# Substitutions in a minibinder designed against Lentilactobacillus UspA

Target, universal stress protein UspA (possibly a single domain): MFDFNYSNVVVGVDGSKASDRAFKKAMIIAEHNQARLAVIAVINDRDVLGVNKGASIGFGAVNPTAVENLKVQIQSMVSNYVEIAKDRGLNAVGAIDYGDPREILTSTALSDYHADALVVGATGAGIVSRLTMGSTAAYVVTHSPVDVFVVRTDQKL

Starting binder, 74 residues: PSEEERKRIMRELEEDAREFLRNLGVKDKDILGEPEFFEEDGEIILKVRLIFKGKPRELLVMVDGTLLLNKKPR

The site centres on the target strand V148–V151, flanked by the N-terminal segment around F2 and F4 and a hydrophobic patch around M133 and V141. The binder's fourth strand pairs with the target strand, while its first helix covers the patch. All structures and outcomes here are computational predictions, not laboratory measurements.

Each variant is compared with the baseline, the best design so far. Substitutions are always in the binder.

## 1. G65E + L67H

G65 grazes target V150 and R152; L67 forms a backbone hydrogen bond with V150 and packs against R152. The variant underperforms severely in silico. The binder docks differently, with H67 against target L157 and E65 lacking a stable partner. Either substitution could be disrupting the strand pairing.

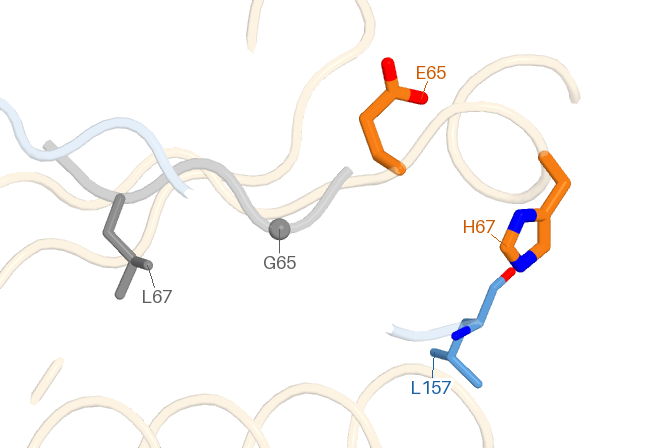
G65E + L67H near target L157, with the old binder overlaid on the new pose (old side chains gray, new orange, target residues blue). In every panel, a dashed line is a polar contact in that particular model; some don't hold up in repeat predictions, and the text doesn't count them.

## 2. L68N + N70Q

L68 lies against target F4, D147 and F149, and neighbouring N70 brushes D147. In silico, the pair underperforms. N68 keeps F149 and hydrogen-bonds to the target's V148 backbone, while Q70 reaches F4 and D147. A polar amide is probably a poor replacement for leucine between aromatic rings.

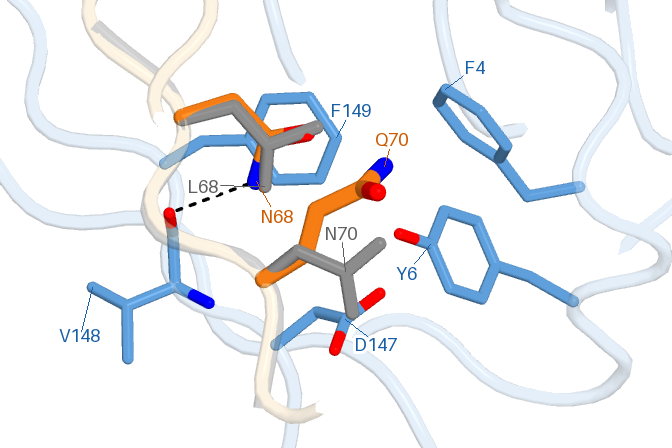
L68N + N70Q with target F4, D147, V148 and F149.

## 3. L67I + R74N

L67 pairs with target V150 and touches R152; terminal R74 contacts target F4 and forms a salt bridge with D147. The variant matches the baseline in silico. I67 preserves leucine's contacts, whereas N74 has no consistent partner, suggesting that the terminal salt bridge is dispensable.

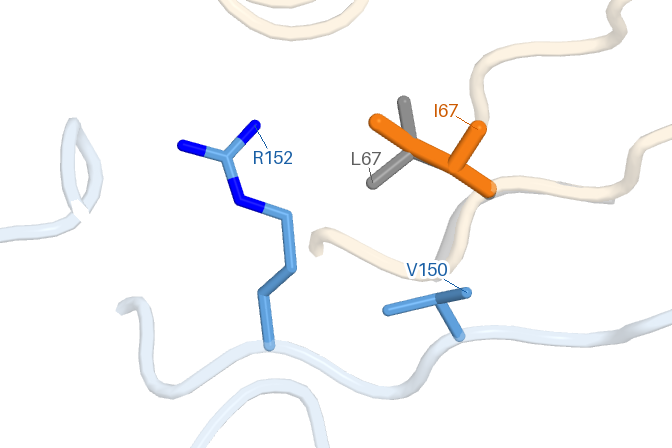
L67I with target V150 and R152.

## 4. D16S + K71R

Helix residue D16 forms a salt bridge with target R152. Loop residue K71 hydrogen-bonds to the target's V141 and S144 backbone and contacts P145–D147. This combination underperforms in silico. S16 retains only a hydrogen bond to R152, and R71 exchanges lysine's backbone partners for P145. The lost charge pair or the bulkier guanidinium could be responsible.

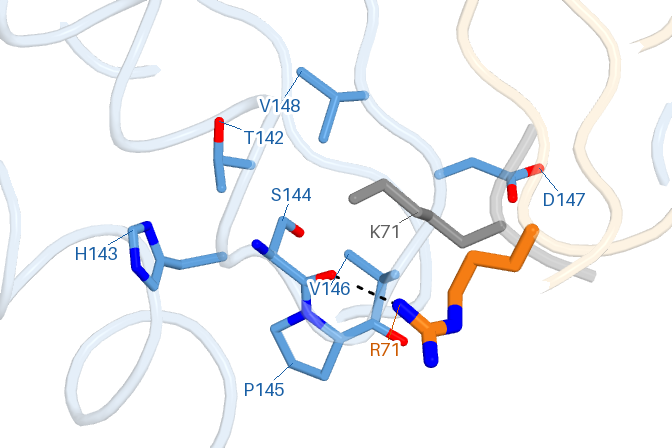
K71R with the target segment T142–V148.

## 5. E43D + L68A

E43, in the second strand, touches target M1, while L68 covers target F4, D147 and F149. The baseline outperforms this variant in silico. D43 loses M1, and A68 reaches only F149. As with asparagine, position 68 gives up F4, which points to a need for hydrophobic bulk.

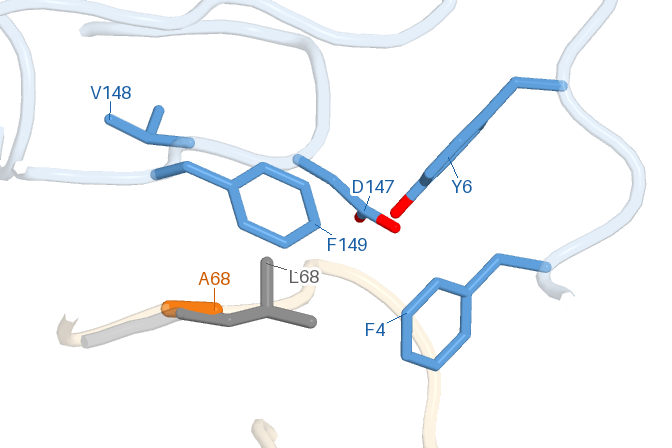
L68A with target F4, D147 and F149.

## 6. L60F + V63T

L60, in the third strand, only skims target F4, and loop residue V63 has no regular partner. The variant outperforms in silico and becomes the baseline. F60 packs against target F2 and F4, T63 touches L157, and binder I45 gains F2. A fuller aromatic cluster is a plausible cause, although neither substitution is tested alone.

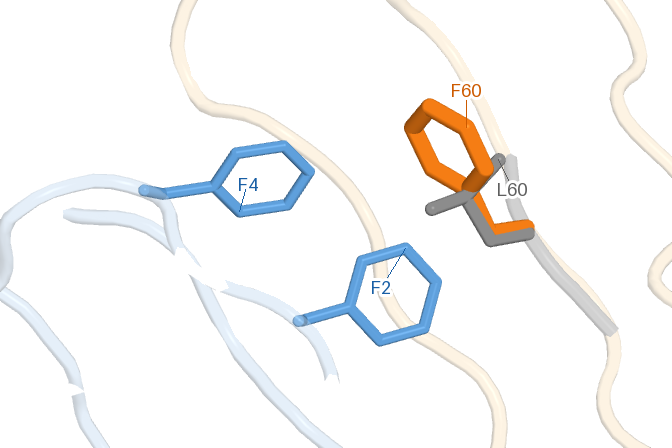
L60F with target F2 and F4.

## 7. E19S + L69F

Helix residue E19 forms a salt bridge with target R130 and touches L131; L69 pairs with the target's V148 backbone. Performance in silico is essentially unchanged. F69 keeps the pairing and adds target V141, while S19 loses R130, which binder E12 picks up. Gains and losses may cancel.

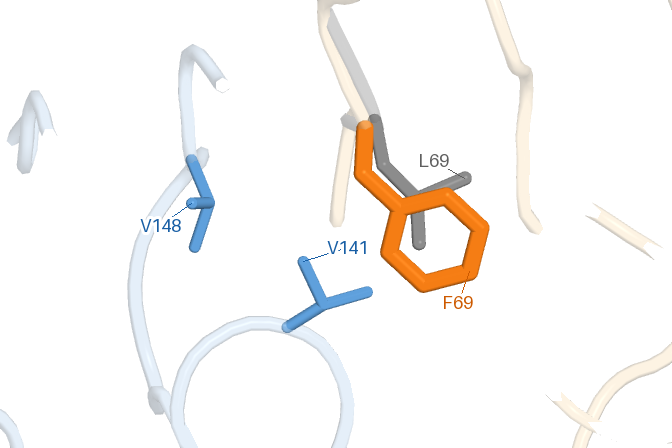
L69F with target V141 and V148.

## 8. F20A + D64E

F20 rests on target M133 and V141, and loop residue D64 forms a salt bridge with target K25. Together the substitutions underperform in silico. A20 loses the patch. E64 keeps the salt bridge, but the pose shifts and binder T66 replaces L67 as the backbone partner of V150. Removing a hydrophobic anchor or lengthening the loop side chain may let the strand slip.

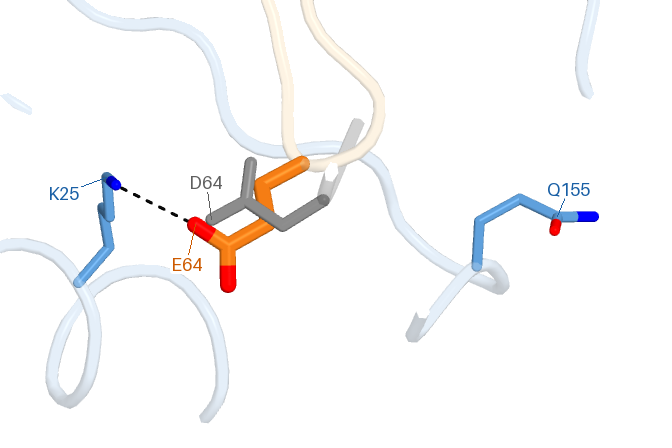
D64E with target K25 and Q155.

## 9. E19P + K71F

E19 contacts target R130 and L131, while K71 packs against target P145 and V146 and bonds through its backbone to D147. The variant underperforms by a wide margin in silico. P19 keeps only L131, and F71 retains lysine's contacts and adds S144. These modest changes do not explain the drop; proline may strain the helix, or phenylalanine may suit the polar backbone nearby poorly.

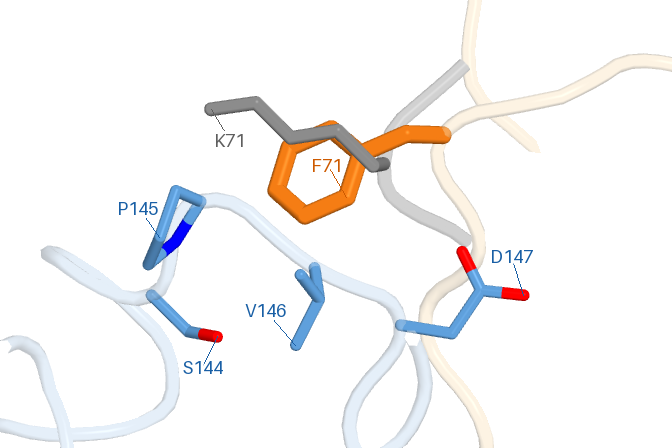
K71F with target S144, P145, V146 and D147.

## 10. F20L + L67K

F20 covers target M133 and V141; L67 sits at target V150 and R152. In silico, the variant underperforms drastically. No reliable binding arrangement emerges, so contacts cannot be assigned. Lysine would bring positive charge close to R152 and leucine would shrink the helix anchor, but both explanations are conjecture.

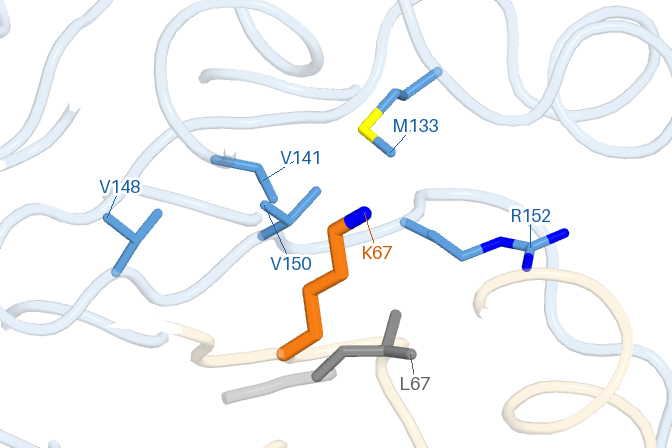
L67K with target M133, V141, V150 and R152.

## 11. N23Q + K53E

Helix residue N23 hydrogen-bonds to the target's L131 backbone, and loop residue K53 touches target T142. The result in silico is level with the baseline. The longer Q23 additionally reaches target M133, and E53 still touches T142. Charge at position 53 appears to matter little.

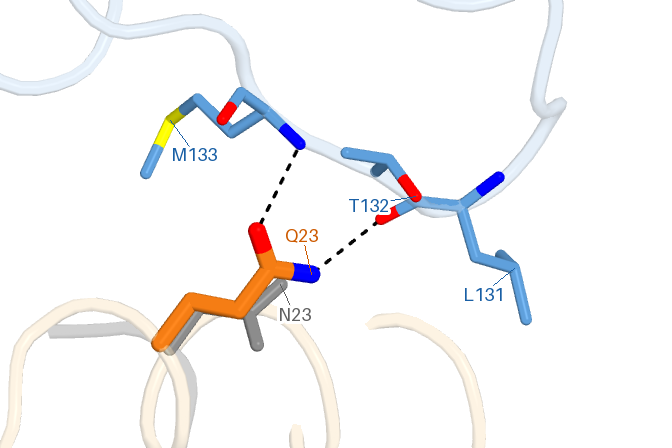
N23Q with target L131, T132 and M133.

## 12. E19D + R57E

E19 engages target R130 and L131, whereas R57, in the third strand, has no lasting target contact. The variant performs comparably in silico. D19 keeps L131 but loses the salt bridge, and E57 remains unengaged. As in variant 7, pairing position 19 with R130 seems optional.

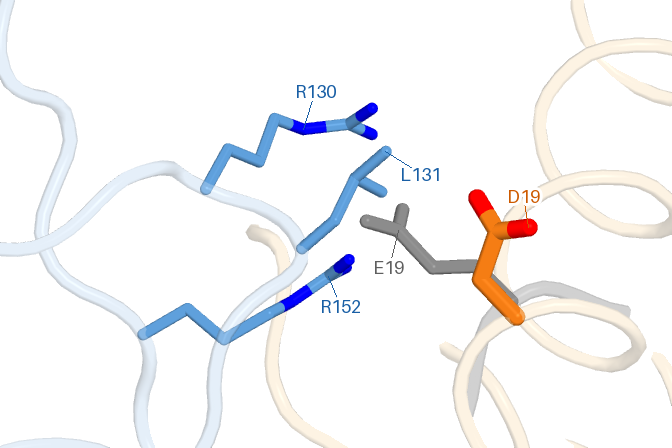
E19D with target R130, L131 and R152.

## 13. L67Q + L69R

These leucines form backbone hydrogen bonds with target V150 and V148, respectively. Replacing both underperforms sharply in silico. The strand slips: Q67 moves to target F4, Y6 and F149, R69 moves to D147, and binder T66 takes over V150. Long polar side chains probably fit poorly in the original, largely hydrophobic positions.

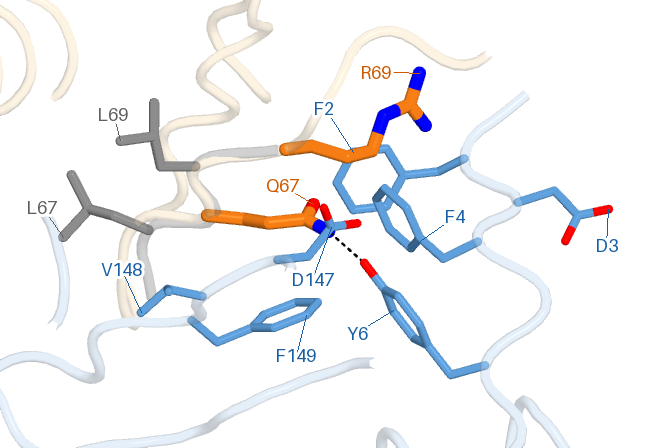
L67Q + L69R with target F4, Y6, D147 and F149.

## 14. D64Y + L69I

D64 pairs its charge with target K25, and L69 bonds to the target's V148 backbone. This variant underperforms in silico. Y64 touches K25 without a salt bridge, I69 moves to target F4 and D147, and binder L67 loses V150. Both replacements of D64 accompany a shifted pose, hinting that aspartate helps hold the register.

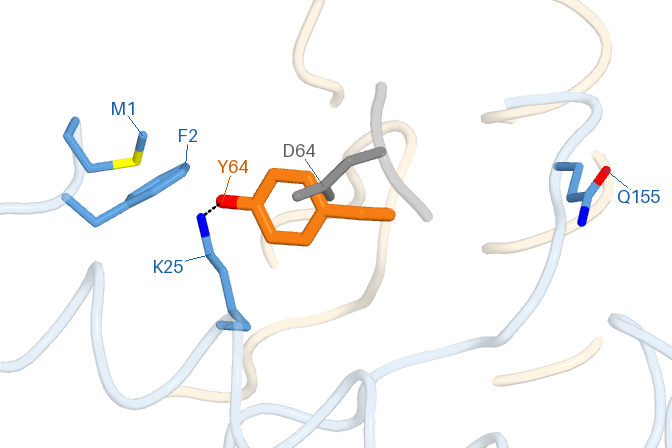
D64Y with target M1, F2, K25 and Q155.

## 15. E12A + T66K

Helix residue E12 touches target L157; strand residue T66 packs against target K25 and F149. The baseline outperforms the pair in silico. A12 keeps L157 and K66 adds target I29, but binder D64 loses its salt bridge with K25. A second positive charge beside K25 may disturb that pairing.

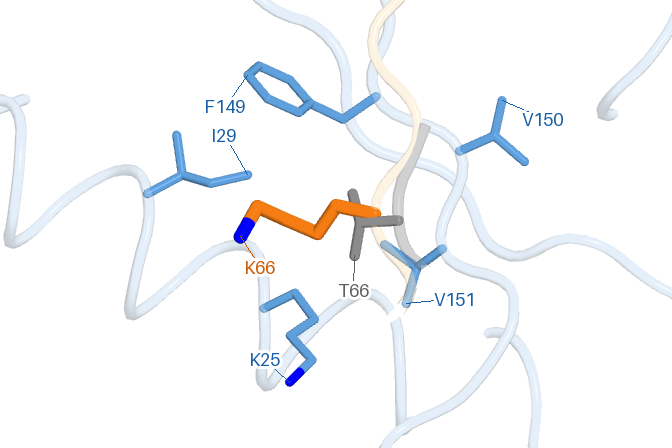
T66K with target K25, I29 and F149.

## 16. L67Y + L69V

L67 pairs with target V150 and packs against R152, and L69 pairs with target V148. The variant outperforms in silico and is carried forward as the baseline. Both backbone pairings persist. Y67 packs on V150 and hydrogen-bonds to R152, while V69 and binder F52 gain target V141. Tyrosine offers a nonpolar ring with a polar tip, and valine favors strands; either or both may help.

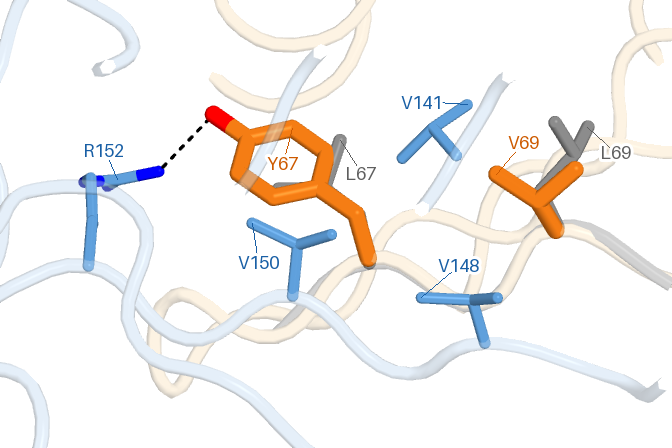
L67Y + L69V with target V141, V148, V150 and R152.

## 17. L68R + V69A

L68 contacts target F2, F4, D147 and F149; V69 touches target V141 and pairs with V148. In silico, the variant underperforms heavily. R68 retains only F2 and F149, and A69 keeps the backbone bond but loses V141. Binder F52 and F60 also lose V141 and F4, respectively, suggesting looser packing on both faces of the strand.

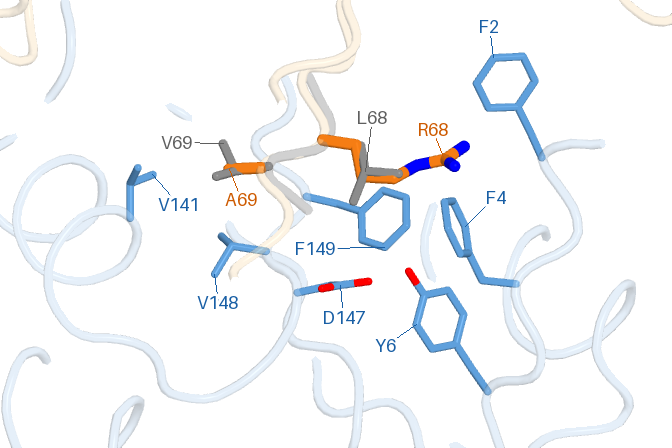
L68R + V69A with target F2, F4, V141, V148 and F149.

## Final design and target preferences

The best design is variant 16, carrying L60F + V63T + L67Y + L69V. It far outperforms the starting binder in silico, and its interface is predicted with confidence.

Final sequence: PSEEERKRIMRELEEDAREFLRNLGVKDKDILGEPEFFEEDGEIILKVRLIFKGKPRELFVMTDGTYLVNKKPR

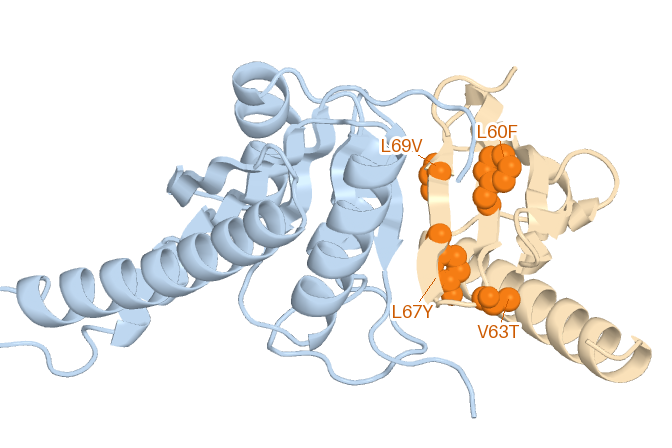
The final complex, with the target pale blue, the binder pale orange and side chains that differ from the start as orange spheres.

Because substitutions come in pairs, preferences at single positions are inferences. The predictions favor a binder strand held in register, with positions 67 and 69 paired to target V150 and V148. Position 67 suits tyrosine and accepts leucine or isoleucine; position 69 suits valine and accepts leucine or phenylalanine. On the opposite face, leucine at 68 and phenylalanine at 60 meet the target's aromatic cluster of F2, F4 and F149. Binder F20, L24 and F52 cover the hydrophobic surface around target M133 and V141.

Around this core, the predictions favor keeping D16 opposite target R152, D64 and T66 beside target K25, and K71 at the target's V141–D147 backbone. Binder positions 53, 57 and 74 appear tolerant, as does 19 with serine or aspartate. They disfavor histidine, lysine or glutamine at 67, small or polar residues at 68, arginine or alanine at 69, smaller side chains at 20, and proline within the first helix. Added contacts seem to offer little when the strand slips out of register.